The site on this DUF4358 domain-containing protein from Roseburia poses a problem of mixed chemistry. Leucine and tyrosine side chains lie among acidic, basic and amide groups, spread over helices, strands and a loop, so a binder has to cover nonpolar surface while accommodating the polar groups around it. All structures and binding effects described here are computed, and none has been measured.

The target sequence is: MKKQKTGWKLLLMLTMLVMCVGCGAKKNTSGSVSMYDLRTAMEAADPDLPEMLNASSAEKDAEDKFSNISDMDYKKVDSYFVSYSSDGHKADEIVVIAVKDKADVDEAKESLTKHQQDRYNLLQSYEPKQVSRIQDGLVFTKGQYAVLIITSHNDDVRKAFEDTIKSK

The starting design, a 72-residue minibinder, is: MSEEERERQQRIIAALQQILEREKDRPDSNLYKILERLLRAAQRGELTPEDEKFIDLLVKMYQIGVPIPVSQ

Predicted structure:
Amino acid sequence: MKKQKTGWKLLLMLTMLVMCVGCGAKKNTSGSVSMYDLRTAMEAADPDLPEMLNASSAEKDAEDKFSNISDMDYKKVDSYFVSYSSDGHKADEIVVIAVKDKADVDEAKESLTKHQQDRYNLLQSYEPKQVSRIQDGLVFTKGQYAVLIITSHNDDVRKAFEDTIKSK
Amino acid sequence: MSEEERERQQRIIAALQQILEREKDRPDSNLYKILERLLRAAQRGELTPEDEKFIDLLVKMYQIGVPIPVSQ
Repeated sequence: MKKQKTGWKLLLMLTMLVMCVGCGAKKNTSGSVSMYDLRTAMEAADPDLPEMLNASSAEKDAEDKFSNISDMDYKKVDSYFVSYSSDGHKADEIVVIAVKDKADVDEAKESLTKHQQDRYNLLQSYEPKQVSRIQDGLVFTKGQYAVLIITSHNDDVRKAFEDTIKSK
Repeated sequence: MSEEERERQQRIIAALQQILEREKDRPDSNLYKILERLLRAAQRGELTPEDEKFIDLLVKMYQIGVPIPVSQ
């Protein structure tokens, strides 16, 4: 009897079928150089970063993918990216969320703290050697940004974030 | 077993099979052994709430579709 594998194959089609019409007015159509610039600068700050995959607010399936890292109402999100290890045995992850209203930034930070704990609970079960990297991760706010950094070079990645938002 | 419960069970089984396929080159890993146990439990309708939470986190980490909602 054939299992219902077809439904899970929709992941690739989700990148083409996401109709994020509820995102409100997209403020810029320039490809969000700031989220791309942030991701690029922050990833470059860690020379030991494993191979990373990413998702961002610029993609058609952005809202669905956002639910993987935060339970925050996506209507409050201006832009975001997540960069995560392609290897499920490595904890490395970088998240930046820009909220539309600064009053919501602490909620975004709280959702990233919960996400950090979820990553700890998950990897503790099968990769306990990664637990200290998750525990040493940084979660903080700056202006309208909430940030999570789980890498082997957290302070360097944070500095890259801070330098990049200053040069905007 | 309700129809909704059966559909949820089938989605969980499919997700575990997809993750197992991605992990097939590491059959001796702790994760692979956990996945095999979870798949057997899912097929028997024996998943605990803790198991379902673990599976939900795995699905999110591997980004293999819409997260499986955990109802209260």

Binder helix 3 lies against target D118, R119, L122 and S125, and its far end and the following loop reach target N68 and Y84. Binder helix 2 meets target Y126, while helix 1 and the loop after it face target D87 and H89. Each candidate is made from, and compared with, the best design so far, called the parent. Replacements always refer to the binder.

The first candidate combines R22M, K60R and Y62L. R22 in helix 1 has no stable contact with the target. In helix 3, K60 rests against target N68 and Y62 grazes target G88. Predicted affinity increases, and all three replacements are carried forward. R60 keeps the N68 contact and adds a hydrogen bond to the backbone of target S67, L62 brushes target Y84 and G88, and M22 stays off the interface. The guanidinium group, with its extra hydrogen-bond donors, is a plausible contributor, but this candidate cannot separate the three effects.

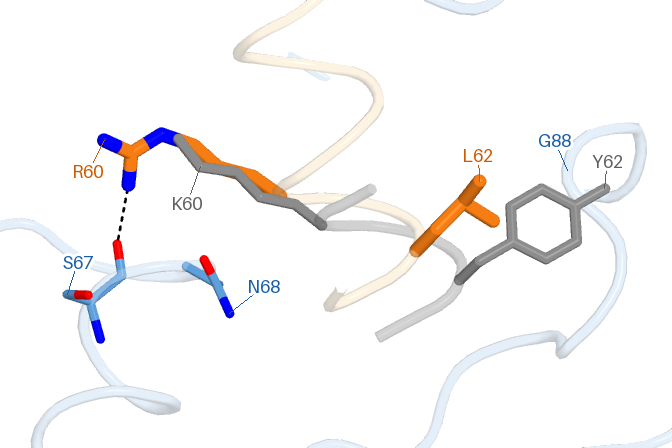
K60R and Y62L near target S67, N68 and G88, with old side chains in gray, new ones in orange and target residues in blue. The close-ups each come from a single predicted structure, whose polar contacts are dashed; the description keeps to bonds found in a majority of the models.

E23N, L31M and Q63I are introduced together. E23 in helix 1 hydrogen-bonds to target H89, L31 in helix 2 lies against target H89 and Y126, and the loop residue Q63 hydrogen-bonds to target N68 and contacts Y84. The candidate is expected to be a much weaker binder, and no reliable pose emerges. Isoleucine cannot reproduce the glutamine's hydrogen bond, though either of the other replacements could also be responsible.

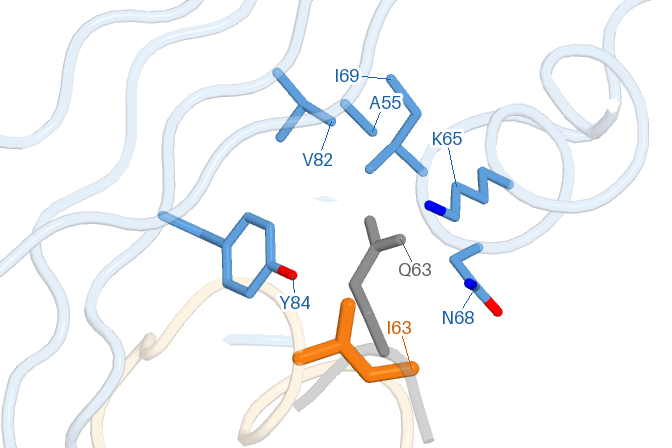
Q63I overlaid on the parent's pose, near target K65, N68, I69 and Y84.

R60L replaces the arginine that engages the target S67 backbone and N68. The modelled interaction gets far weaker, with no dependable placement of the binder. Leucine has neither charge nor side-chain donors, which probably makes it a poor match for this polar patch.

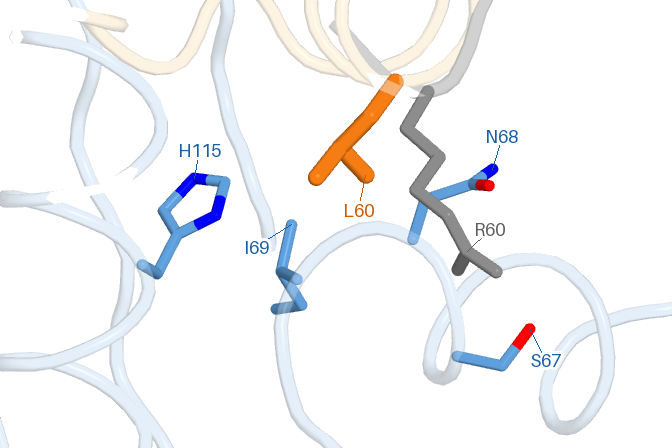
R60L overlaid on the parent's pose, near target S67, N68, I69 and H115.

F54P alters a helix 3 residue whose ring lies on target L122, S125 and Y126. It is predicted to impair binding severely, and the complex cannot be modelled with confidence. Proline removes the aromatic surface and also a backbone NH, so lost packing and a distorted helix are both possible causes.

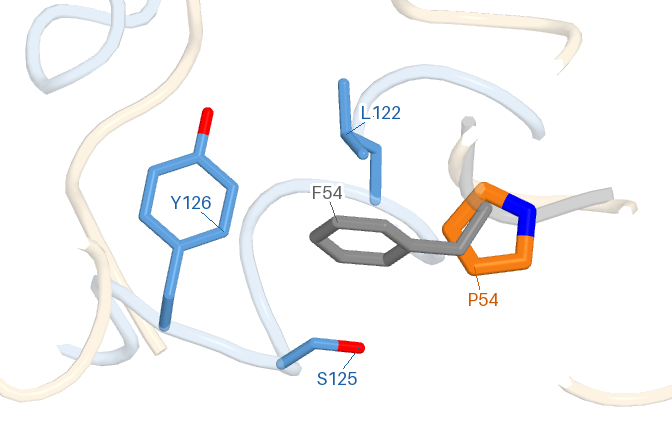
F54P overlaid on the parent's pose, beside target L122, S125 and Y126.

R60E reverses the charge of the side chain that meets target S67 and N68. Predicted affinity decreases sharply, leaving the pose uncertain. A carboxylate cannot donate a hydrogen bond to the backbone, and it may be repelled by nearby target D118.

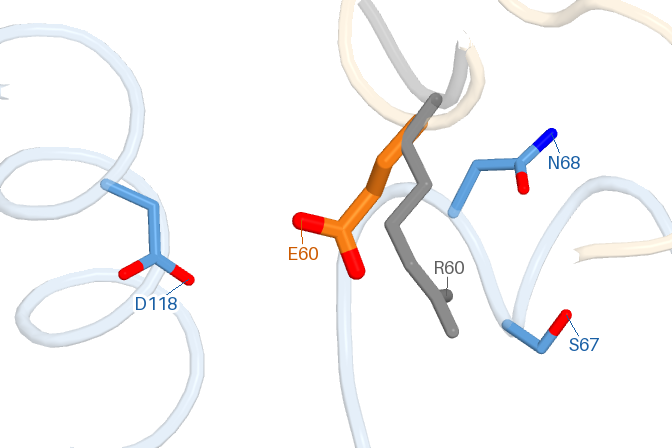
R60E with target S67, N68 and D118.

I34L changes a helix 2 residue in only marginal contact with target S125 and Y126. The modelled interaction gets weaker. L34 makes no persistent target contact, and helix 3 is affected too: binder L57 loses target L122, while binder M61 exchanges target G88 and L123 for H115. The isoleucine may therefore help to position the neighboring helix.

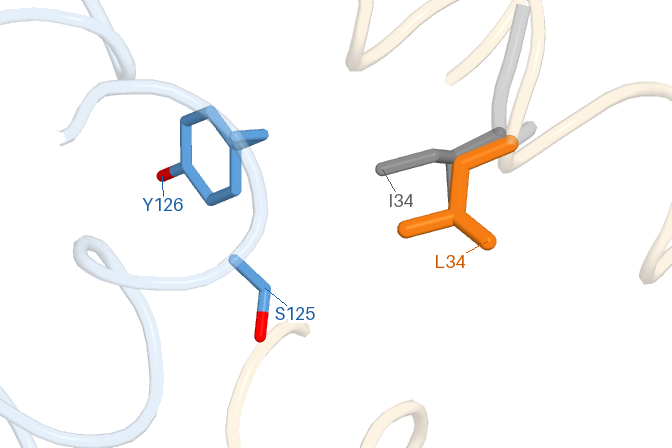
I34L beside target S125 and Y126.

F54A trims the ring that covers target L122, S125 and Y126 to a methyl group. This candidate is expected to bind far more weakly and has no well-defined pose. Because alanine suits a helix, backbone distortion is an unlikely explanation here, and the loss of the large nonpolar side chain appears sufficient at this position.

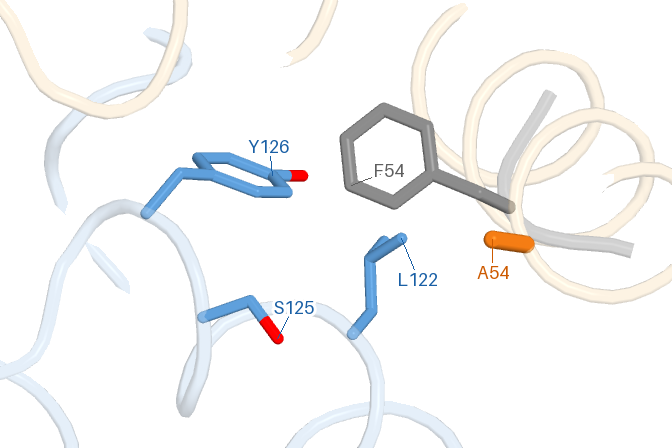
F54A beside target L122, S125 and Y126.

The next candidate carries R26L, L31F and L62M. The loop residue R26 forms a salt bridge with target D87 and leans on H89, L31 contacts target H89 and Y126, and L62 lightly touches target Y84 and G88. Together they are predicted to impair binding greatly, and no trustworthy pose results. Loss of the salt bridge and added bulk at position 31 are both reasonable suspects, but neither is isolated.

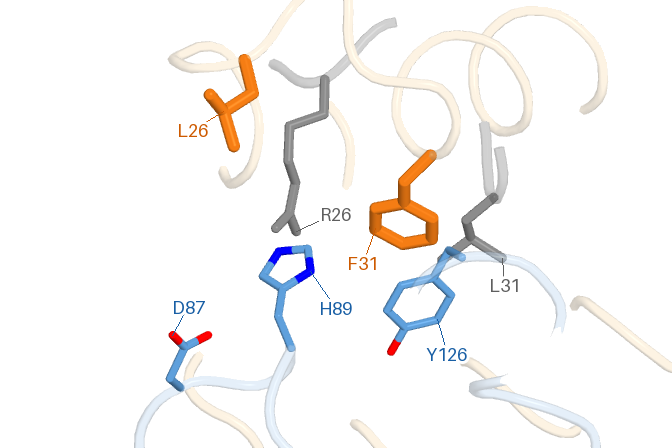
L31F and R26L near target D87, H89 and Y126.

L57F enlarges a helix 3 side chain seated against target D118 and L122. Predicted affinity decreases steeply, and the binder's placement becomes unreliable. A rigid ring may not fit where leucine lies against the target helix.

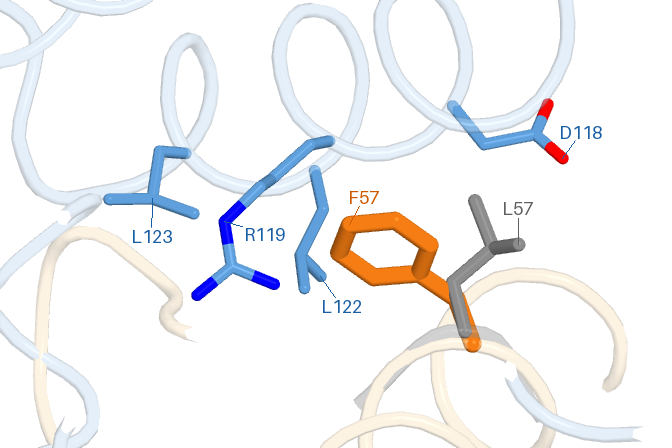
L57F overlaid on the parent's pose, near target D118, R119, L122 and L123.

R26S, S29K and R60F together change the partner of target D87, a loop serine that skims target H89, and the arginine at target S67 and N68. The modelled interaction gets much weaker, without a credible pose. Both arginines lose their polar contacts by this chemistry, and the result is consistent with the earlier replacements at position 60, although its cause cannot be assigned.

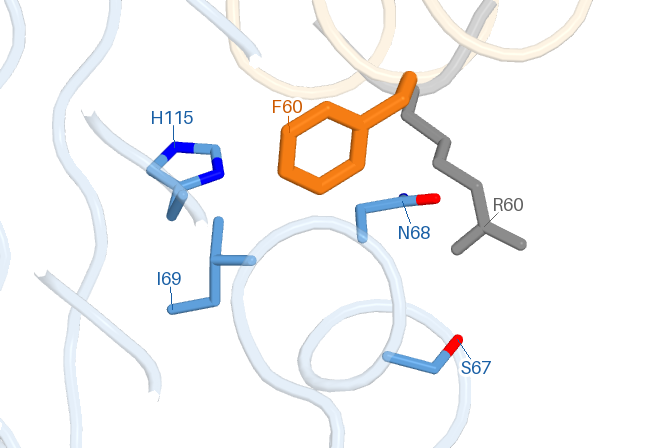
R60F overlaid on the parent's pose, near target S67, N68, I69 and H115.

L58I moves the branch point of a helix 3 side chain that contacts target L122. It is predicted to improve binding, and this candidate becomes the parent. I58 still lies on L122, and the new contacts arise elsewhere: the backbone of binder G65 hydrogen-bonds to target N68, and binder P67 settles against target S67. Binder E23 also approaches the like-charged target D87. The altered shape may reseat helix 3 so that the following loop meets the target more closely.

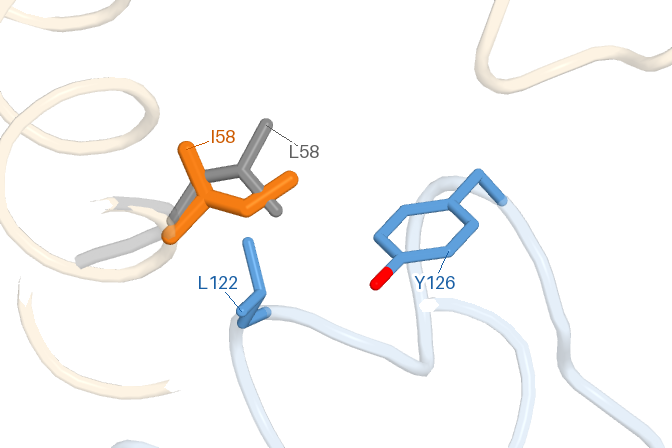
L58I beside target L122 and Y126.

S29A removes the hydroxyl from the loop residue at the edge of target H89. Predicted affinity is essentially unchanged, and the parent is retained. A29 makes the same glancing contact, while binder E23 no longer packs against H89. The hydroxyl seems to contribute little.

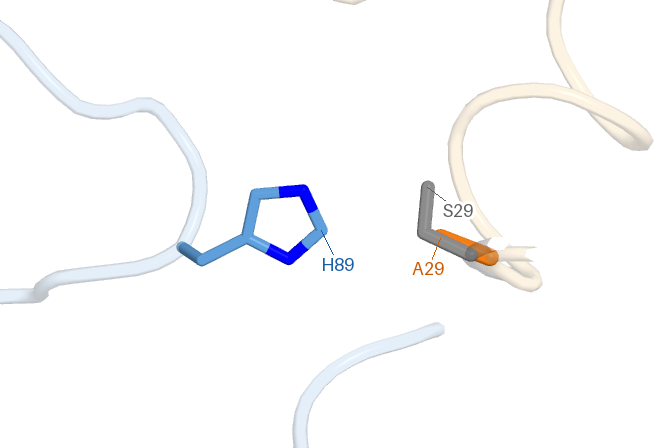
S29A beside target H89.

L31W places an indole where leucine now contacts target G88, H89 and Y126. The candidate is expected to be a far weaker binder, and its pose is unresolved. The space between the target's loop and tyrosine is probably too small for this ring, which would also fit the earlier result for the combination containing L31F.

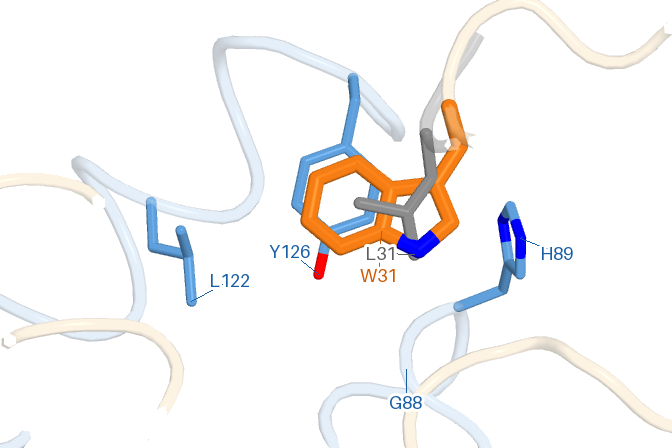
L31W overlaid on the parent's pose, near target G88, H89, L122 and Y126.

R60K restores the original lysine in place of the arginine that contacts target N68 and hydrogen-bonds to the S67 backbone. Predicted affinity decreases substantially. K60 still touches N68 but lacks the hydrogen bond. Binder G65 loses its bond to N68 and binder V66 leaves target D64, although binder R26 gains a hydrogen bond to target H89. Positive charge alone thus appears insufficient, and arginine's reach and multiple donors probably help to hold this end of the binder in place.

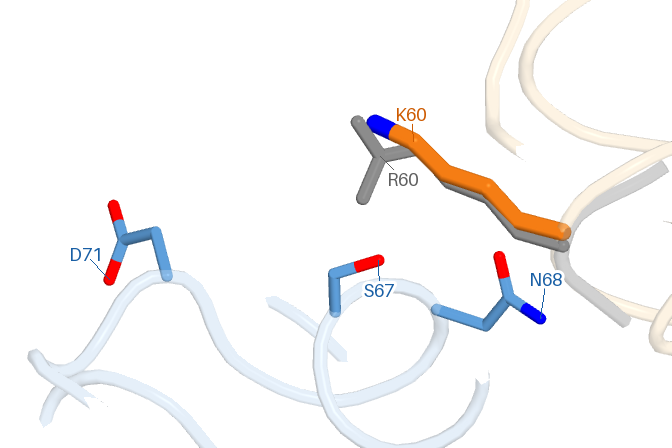
R60K near target S67, N68 and D71.

M61A shortens a helix 3 side chain that spans target G88, R119, L122 and L123. The modelled interaction gets stronger, and the replacement is kept. A61 touches only R119, but binder Q63 now lies against target K65 and hydrogen-bonds to its backbone. Binder R60 gives up its bond to target S67, so that particular bond is evidently dispensable. It now sits near target K114, a like charge, and forms a salt bridge with D118. The smaller side chain may let the helix settle in a way that favors these neighbors.

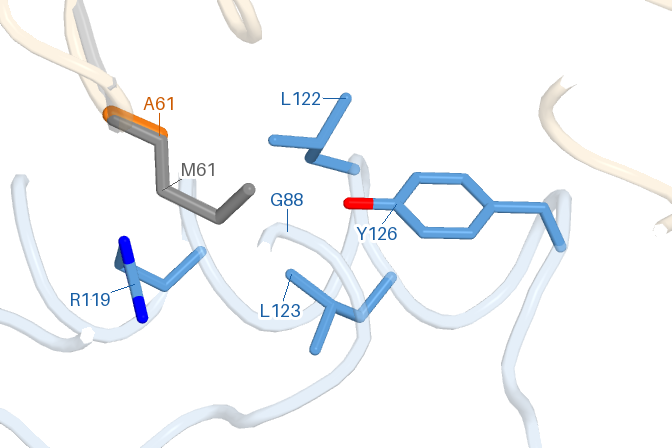
M61A near target G88, R119, L122, L123 and Y126.

S29D, L57I and Q63K are made together. S29 borders target H89, L57 rests on target D118 and L122, and Q63 hydrogen-bonds to target N68 and the K65 backbone while contacting Y84. The combination is predicted to impair binding heavily and yields no convincing pose. Lysine cannot accept hydrogen bonds as glutamine does and brings a positive charge near target R119, but the other two replacements may share responsibility.

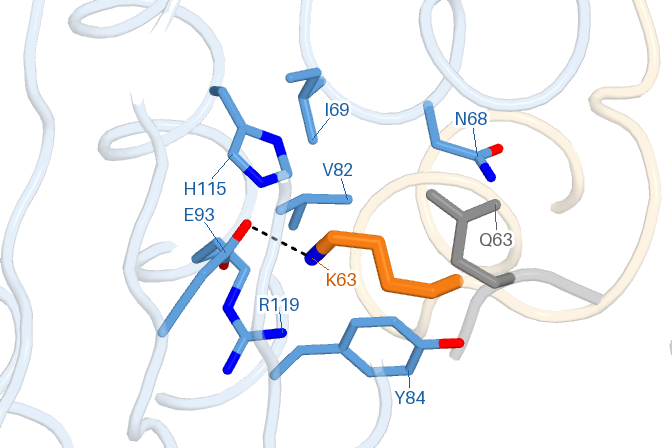
Q63K near target N68, I69, Y84, E93 and R119.

The best design overall is the M61A candidate, which also carries R22M, L58I, K60R and Y62L. Its interface is modelled with confidence, and it is expected to be a much stronger binder than the starting design.

Its sequence is: MSEEERERQQRIIAALQQILEMEKDRPDSNLYKILERLLRAAQRGELTPEDEKFIDLIVRALQIGVPIPVSQ

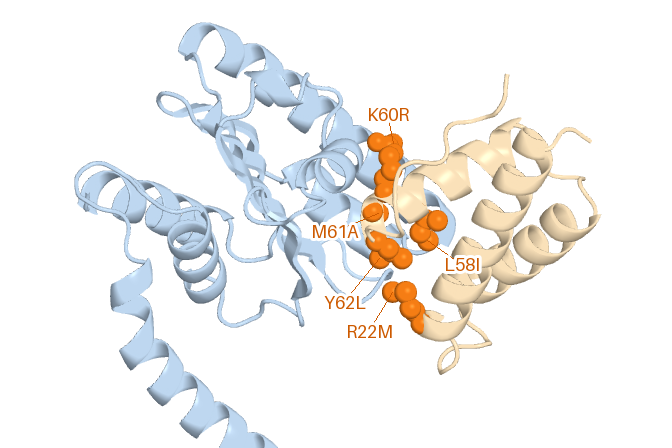
The final complex, with the target in pale blue, the binder in pale orange and side chains that differ from the start as orange spheres.

For this target, the predictions favor a closely fitted nonpolar patch around target L122 and Y126, flanked by polar contacts. On the binder, that means a large aromatic F54, leucines at 31 and 57, isoleucines at 34 and 58, and a small residue at 61. At position 60, near target N68 and D118, they favor arginine over lysine and over nonpolar or acidic side chains. Binder Q63 at target K65 and N68, R26 at target D87 and E23 at target H89 supply further polar contacts, although these residues are replaced only in combinations, so their individual importance is uncertain. Position 29 tolerates serine or alanine. The changes to avoid are bulky rings at 31 or 57, loss of the ring at 54 and loss of the guanidinium at 60.